The surface this binder covers lies on an MPN domain-containing protein from the Terrabacteria group. It combines a helical face rich in leucine and valine, the acidic edge of a strand, and a loop carrying alanine, tryptophan and proline. The binder is a nanobody, and both chains are numbered sequentially, so its positions do not follow a standard antibody scheme. All structures and binding outcomes here come from computation, and none has been measured.

Target sequence: MVVADGPLVLPRSLQNEIVAHAKAGLPNEACGILGGRDGTATRFFPAINGQPSPYFYDIDSQDLLRIVLEIEDADEDIVCIYHSHVESPAFPSRTDVELAAWPDAAYLIVSLGSEPPEVKAFAIRDGKISRREITLTD

Starting nanobody: QVQLVETGGGLVQPGGSLRLSCTASGFTVNKYHMTWYRQAPGKQRELVAVIYAIGGTTNYTDSVRGRFTISRDNTKNMVYLQMNSLKPEDTAVYYCNVLNSKSWGQGTQVTVSS

The predicted pose of the binder on its target:
């Protein structure tokens, strides 16, 4: 069994950038990727939502390829896939679970339905949701 | 048990074609972003092609775009890489995987040589 369900180690600066990106995407969901190693996020890749919607996200396929190649060229990993919820809580929707295709990454969800925004992380595998702890660092 | 088995590699002349197959067990290939990677001797493993879970959209690195085609057969739970117009620089071990997975199979050797 791998350490994929361990905590997501997240610098506060990256959380702030994710929240800022989420707010800038309104009224649509925002999405992106964090690069890093061993569950520690170090790089921020805001992505293009290829299907802009207040209820749905889908990372643009060309943007996704660019981000993956940039992470791999730096000898890093994809540690987190994030997206925002415009109104709903920071918990994976049925659609999020049905479309989840990242079994080893943390899913970080920022809910803009409250102030301050709610930020939580999960693992999604084979239709099952489990909570992942976020360890914020300075 | 999650397993990915790559087959179909071999020796081929420049300009030739080859079709790689990836048999998946323990999960359903259409639920995940499926990839082909390759690794030449002394180099890092590099992404070649991806077929996305949603809608089955495909994408490729520039070095293979227009020559390689990734596809899948959901009824057989298999992923394929059709490689046309092969060049010596395509010589590598080819691996099938789920995007972002660190669990690699044995791969299949492709050698393009006169």
């Amino acid at each position: 069994m791998v350490v994929a369900d361990g905590p997501l180690v997240l610098p506060r600066s990256l959380q702030n950038e994710i929240v800022a990106h989420a707010k800038a995407g309104l009224p649509n969901e925002a999405c992106g990727i964090l690069g890093g190693r061993d569950g520690t996020a170090t790089r921020f890749f805001p992505a293009i939502n290829g299907q802009p919607s207040p209820y749905f996200y889908d990372i643009d396929s060309q943007d996704l390829l660019r981000i993956v190649l940039e992470i791999e060229d730096a000898d890093e990993d994809i540690v987190c896939i994030y997206h925002s919820h415009v109104e709903s809580p920071a918990f994976p929707s049925r659609t999020d679970v049905e479309l989840a295709a990242w079994p080893d990454a943390a899913y970080l969800i920022v809910s803009l339905g409250s102030e301050p925004p709610e930020v939580k992380a999960f693992a999604i595998r084979d239709g099952k949701i489990s909570r992942r702890e976020i360890t914020l660092t300075d | 048990q999650v397993q990915l088995v790559e087959t179909g590699g071999g020796l081929v002349q420049p300009g030739g074609s080859l079709r790689l197959s990836c048999t998946a067990s323990g999960f359903t290939v259409n639920k995940y972003h499926m990839t082909w990677y390759r690794q030449a001797p002394g180099k890092q493993r590099e992404l070649v092609a991806v077929i996305y879970a949603i809608g089955g959209t495909t994408n490729y690195t520039d070095s293979v775009r227009g020559r390689f085609t990734i596809s899948r057969d959901n009824t057989k739970n298999m992923v394929y890489l059709q490689m046309n117009s092969l060049k010596p620089e395509d010589t590598a071990v080819y691996y099938c995987n789920v995007l972002n997975s660190k669990s690699w199979g044995q791969g299949t050797q492709v050698t393009v040589s006169s």

In the starting model, the binder's CDR1 and CDR3 meet the target loop around Trp102, and CDR3 also reaches the target's strand at Asp77 and Ile78. CDR2 and the framework lie along the target helix running from Ser61 to Glu72. Every mutation is in the binder, and each round is compared with the incumbent, the best design so far.

Round 1. Does His33Trp/Thr57Ala reduce the binder's affinity for the target?

Prediction: Yes, affinity seems to fall sharply, and the incumbent stays. His33 in CDR1 rests against the target's Ala101 and Trp102, while Thr57 in CDR2 only grazes the target's Ser61. The variant cannot be placed reliably on the target. A bulky indole may not fit where the smaller histidine sits, although the two mutations are not tested separately.

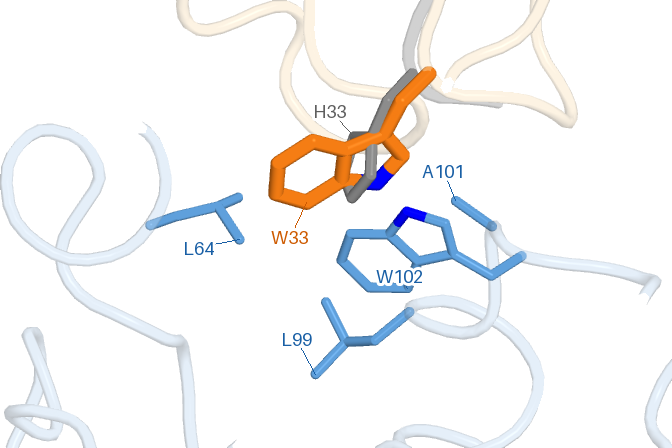
His33Trp near target Leu64, Leu99, Ala101 and Trp102, with the old side chain in gray, the new one in orange and target residues in blue. These views use one predicted model apiece and draw its polar contacts as dashes; the discussion ignores those that don't recur across predictions.

Round 2. What is the expected affinity change for the Tyr32Lys variant?

Prediction: A decrease, so the mutation is dropped. Tyr32 in CDR1 lies against the target's Ala101 and Pro103 and hydrogen-bonds to its Asp126. Lysine could in principle pair with that aspartate, but no dependable binding arrangement emerges. A flexible, charged chain is probably a poor substitute for a flat ring on this nonpolar patch.

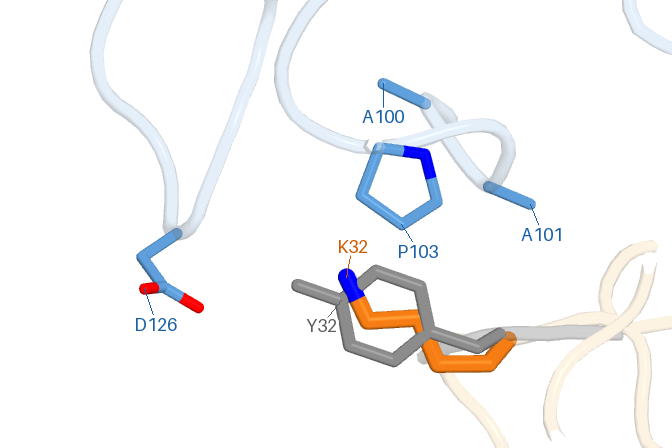
Tyr32Lys beside target Ala100, Ala101, Pro103 and Asp126.

Round 3. Up, down, or flat: binding after Ile54Gly?

Prediction: Flat, and the incumbent keeps its place. Ile54 in CDR2 packs against the target's Leu99, whereas glycine makes no lasting contact. The binder's Asn59 also loses its hydrogen bond to the backbone of target Ser61. Since these losses cost so little, neither interaction appears essential.

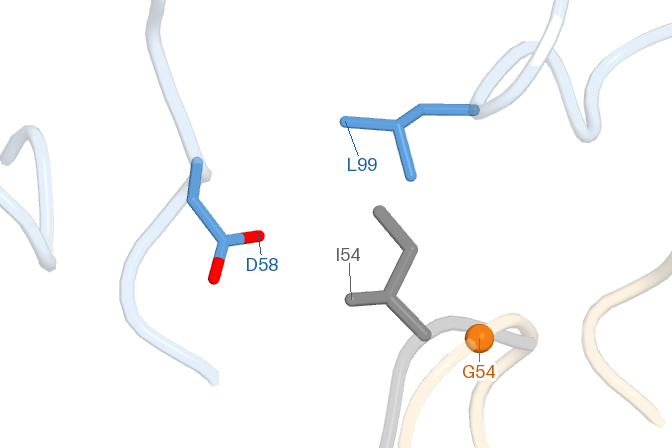
Ile54Gly with target Asp58 and Leu99.

Round 4. Would Tyr52Leu/Asn100Ile strengthen how the binder grips the target?

Prediction: No, it weakens the grip, and neither mutation is kept. Tyr52 in CDR2 covers the target's Ser61 and Leu64 and hydrogen-bonds to the Ser61 backbone. Asn100 in CDR3 nestles against the target's Ile78 and Trp102, with a hydrogen bond to the Ile78 backbone. Both replacements are hydrocarbons unable to form such bonds, and the variant's placement becomes uncertain. Either could be responsible.

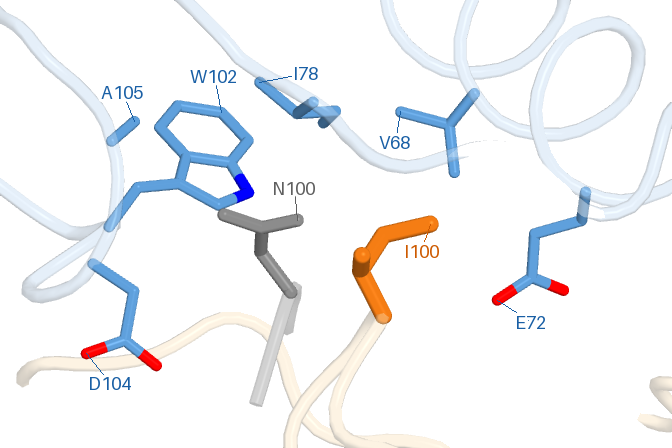
Asn100Ile among target Val68, Glu72, Ile78 and Trp102.

Round 5. Claim: the Asn100Arg/Ser101Thr variant is a better binder than the incumbent. Agree or disagree?

Prediction: Disagree; it binds worse and is set aside. Both positions are in CDR3, where Ser101 only brushes the target's Asp104. Arginine might seem suited to the acidic surroundings, but it is much longer than asparagine and may be unable to reproduce the close bond to target Ile78. The model finds no convincing complex, and this round alone cannot apportion the loss.

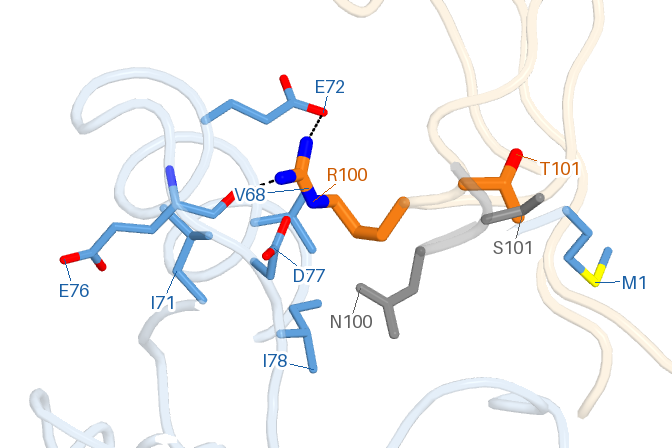
Asn100Arg/Ser101Thr near target Val68, Glu72, Asp77 and Ile78.

Round 6. Does Val98Ser/Lys102Glu reduce the binder's affinity for the target?

Prediction: Yes, affinity seems to decrease, leaving the incumbent unchanged. In CDR3, Val98 leans on the target's Pro103 and Lys102 forms a salt bridge with its Asp77. Serine offers less nonpolar surface, and glutamate puts a negative charge where a positive one faced the aspartate. Either effect could explain why the variant has no well-defined position on the target.

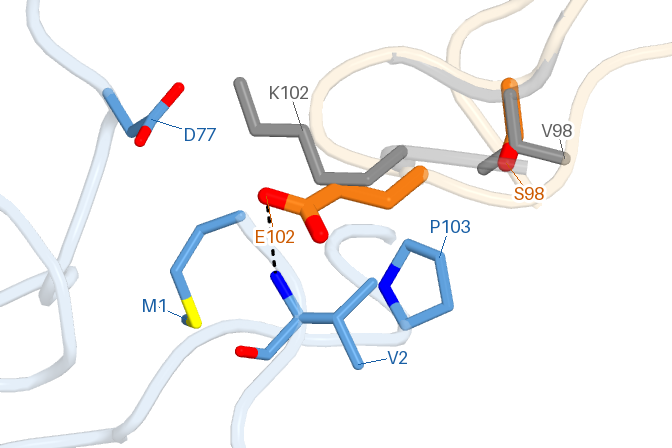
Val98Ser/Lys102Glu with target Asp77 and Pro103.

Round 7. What is the expected affinity change for the Ser101Thr variant?

Prediction: An increase, and this becomes the incumbent. Where serine skims the target's Asp104, threonine lightly touches both Pro103 and Asp104. Such faint contacts hardly explain the gain, though a branched side chain may help steady CDR3. The result also points to Asn100Arg as the likely liability in round 5.

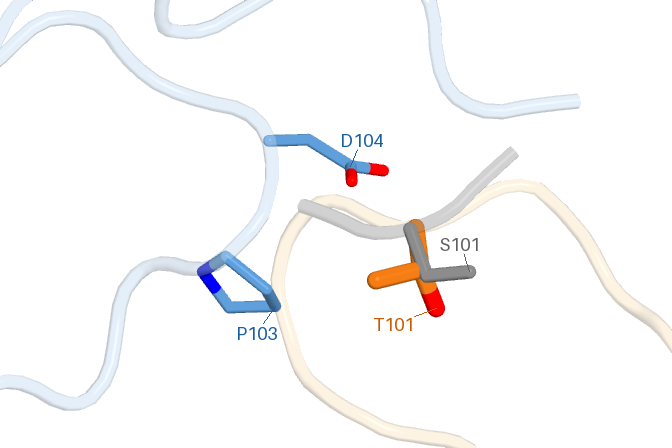
Ser101Thr next to target Pro103 and Asp104.

Round 8. Up, down, or flat: binding after Leu99Tyr/Lys102Glu?

Prediction: Far down, so the Thr101 design remains the incumbent. The binder's Leu99, in CDR3, fits against the target's Val68 and Trp102, a hydrophobic site well suited to leucine. Tyrosine is larger and has a polar tip, while Glu102 again reverses the charge near target Asp77. No trustworthy complex results. Crowding and repulsion are both plausible, and this pair cannot distinguish them.

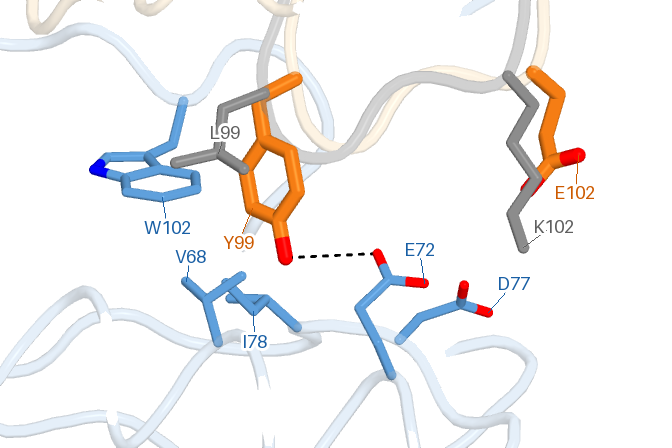
Leu99Tyr/Lys102Glu near target Val68, Asp77, Ile78 and Trp102.

Round 9. Would Asn100Leu strengthen how the binder grips the target?

Prediction: No, it greatly weakens the grip and is discarded. Leucine is close to asparagine in size and might be expected to suit the target's Ile78 and Trp102, yet the model can no longer settle on a binding mode. With just one residue changed, this is the clearest evidence that the site needs a compact polar group able to bond to the target's Ile78 backbone.

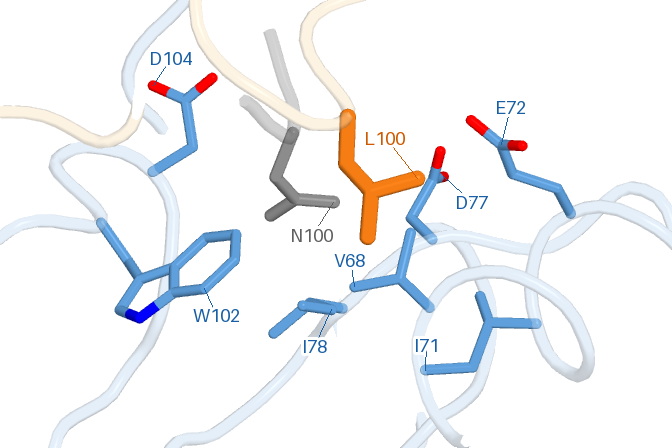
Asn100Leu among target Val68, Asp77, Ile78 and Trp102.

Round 10. Claim: the Asn59Arg/Asn100Val variant is a better binder than the incumbent. Agree or disagree?

Prediction: Disagree; it binds much worse, and the incumbent holds. Asn59 in CDR2 hydrogen-bonds to the backbone of target Ser61 and rests on target Leu65, where arginine would add bulk and charge. Valine at binder position 100 lacks the amide, as leucine does. That alone could account for the poorly defined complex, so little is learned about Arg59.

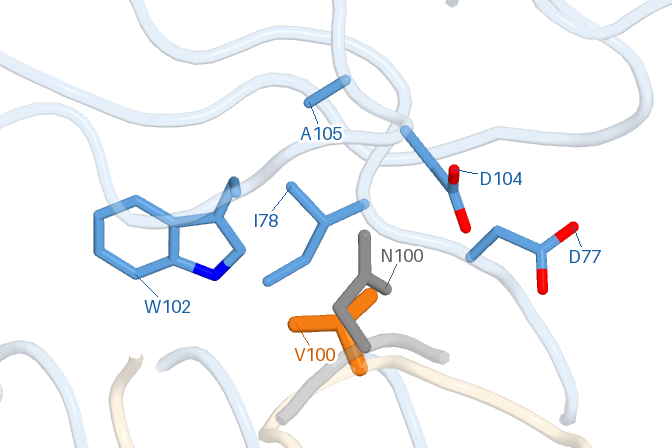
Asn100Val with target Asp77, Ile78, Trp102 and Asp104.

Round 11. Does Ala53Pro/Gly55Asn reduce the binder's affinity for the target?

Prediction: No, affinity seems to increase, and both CDR2 mutations join Thr101 in the new incumbent. Proline grazes the target's Ala101 much as alanine does, and Asn55 just reaches the target's Asp58, where glycine has no stable contact. Meanwhile, the binder's Tyr32 loses its bond to target Asp126, and its His33 and Ile54 stop packing against target Ala101 and Leu99, respectively. The contacts therefore do not explain the gain. Both mutations restrict backbone freedom, so together they may hold CDR2 in a useful shape.

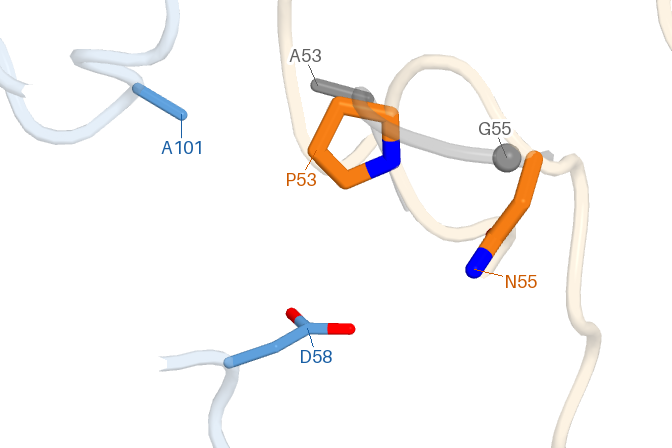
Ala53Pro/Gly55Asn beside target Asp58 and Ala101.

Round 12. What is the expected affinity change for the Tyr32Glu/Asn100Arg variant?

Prediction: A large decrease, and neither mutation goes forward. Glutamate replaces the ring lying on the target's Ala101 and Pro103, and arginine replaces the amide bonded to its Ile78. The model cannot seat this variant with any certainty. Earlier rounds suggest that both positions are sensitive, so both may contribute.

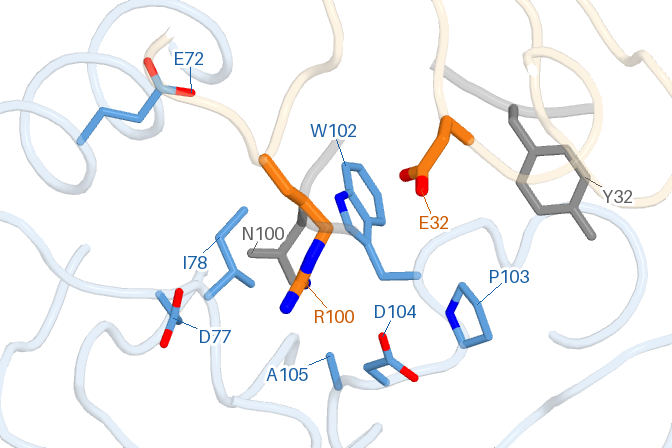
Tyr32Glu/Asn100Arg near target Asp77, Ile78, Trp102 and Pro103.

Round 13. Up, down, or flat: binding after Tyr32Met?

Prediction: Down, so tyrosine stays. Methionine keeps the packing against the target's Ala101 and Pro103, and the bond to target Asp126 is already absent in the incumbent. The list of partners thus does not account for the loss. Taken with the lysine and glutamate variants, it suggests that this patch prefers a broad aromatic face to a flexible chain, even a nonpolar one.

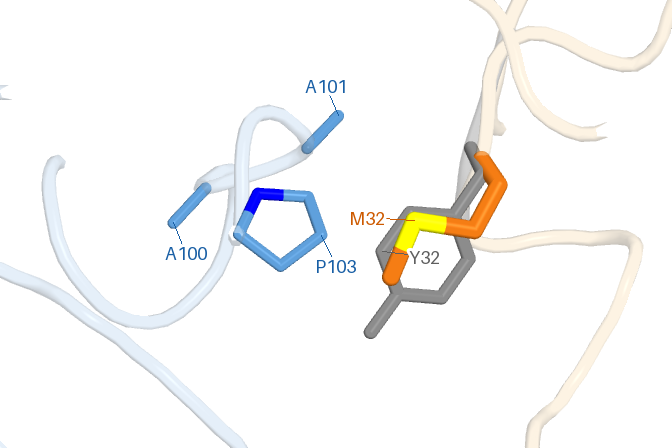
Tyr32Met against target Ala100, Ala101 and Pro103.

Round 14. Would Tyr52Met/Ile54His strengthen how the binder grips the target?

Prediction: Yes, it strengthens binding, and the pair enters the incumbent. By now the binder's Tyr52 hydrogen-bonds to the backbone of target Ile59. Methionine gives up that bond but still packs against the target's Ser61 and Leu64. His54 makes firm contact with the target's Leu99, which Ile54 now only skims. Closer packing along CDR2 may outweigh the lost bond, but the credit belongs to the pair.

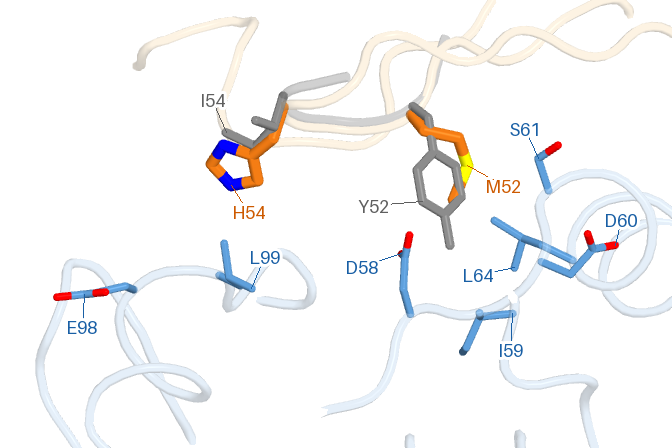
Tyr52Met/Ile54His with target Ile59, Ser61, Leu64 and Leu99.

Round 15. Claim: the Met52Tyr/Lys102His variant is a better binder than the incumbent. Agree or disagree?

Prediction: Disagree; it binds far worse, and Met52 and Lys102 are retained. Tyr52 recovers its bond to the backbone of target Ile59 while still covering target Ser61 and Leu64. His102 hydrogen-bonds to the target's Asp77, whereas the incumbent's lysine merely brushes target Asp104. The binder's Asn59 also gains a bond to the backbone of target Ser61. These contacts do not explain the drop, and neither mutation can be singled out. Extra hydrogen bonds in a model do not guarantee better predicted binding.

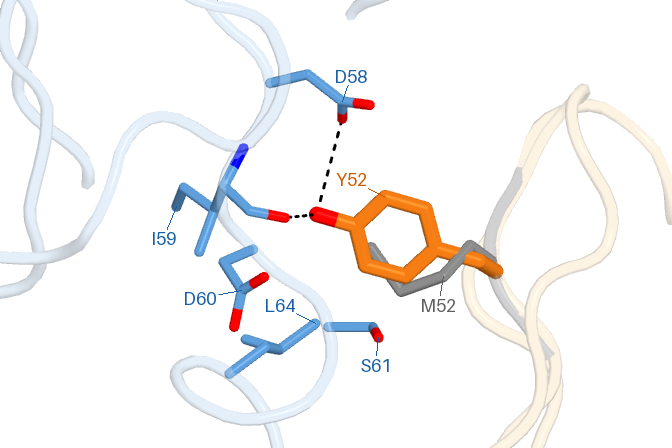
Met52Tyr near target Asp58, Ile59, Ser61 and Leu64.

The best design overall is the one from round 14, carrying Tyr52Met/Ala53Pro/Ile54His/Gly55Asn/Ser101Thr. It is predicted to bind far better than the starting nanobody, and its interface is modelled with confidence.

Final nanobody: QVQLVETGGGLVQPGGSLRLSCTASGFTVNKYHMTWYRQAPGKQRELVAVIMPHNGTTNYTDSVRGRFTISRDNTKNMVYLQMNSLKPEDTAVYYCNVLNTKSWGQGTQVTVSS

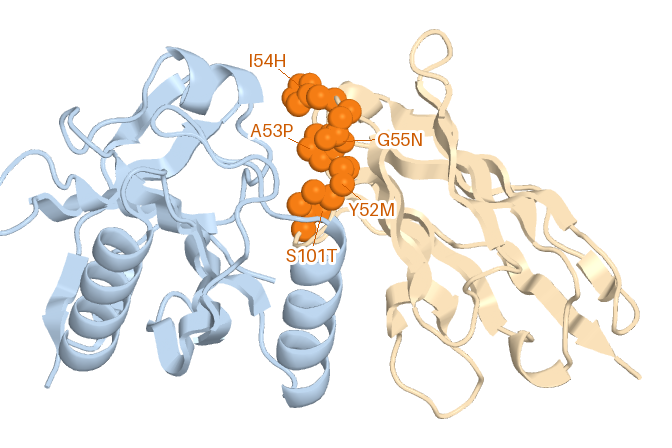
The whole final complex, with the target in pale blue, the binder in pale orange and side chains that differ from the start as orange spheres.

The predictions favor a binder that combines nonpolar packing with well-placed polar groups. The best-supported preferences are a compact amide at binder position 100, bonded to the target's Ile78 backbone, and an aromatic ring at binder position 32, over the target's Ala101 and Pro103. The binder's His33 and Leu99 pack against target Trp102, with Leu99 also meeting target Val68. In the framework, Leu47 and Thr61 cover the target's Leu69 and Tyr37 bonds to its Glu72, although none of these three is varied.

In CDR2, the predictions favor Met52 against the target's Ser61 and Leu64, Pro53 against its Ala101 and His54 against its Leu99, together with Asn55. These arrive in pairs, so their individual worth is unknown. The binder's Asn59 remains against target Ser61 and Leu65, and in CDR3 threonine is preferred to serine at position 101.

The predictions argue against hydrophobic residues or arginine at binder position 100, and against flexible or charged chains at position 32. More tentatively, because the evidence comes only from paired mutations, they discourage larger rings at binder positions 33 and 99 and replacing the binder's Lys102, especially with an acid on this already acidic surface.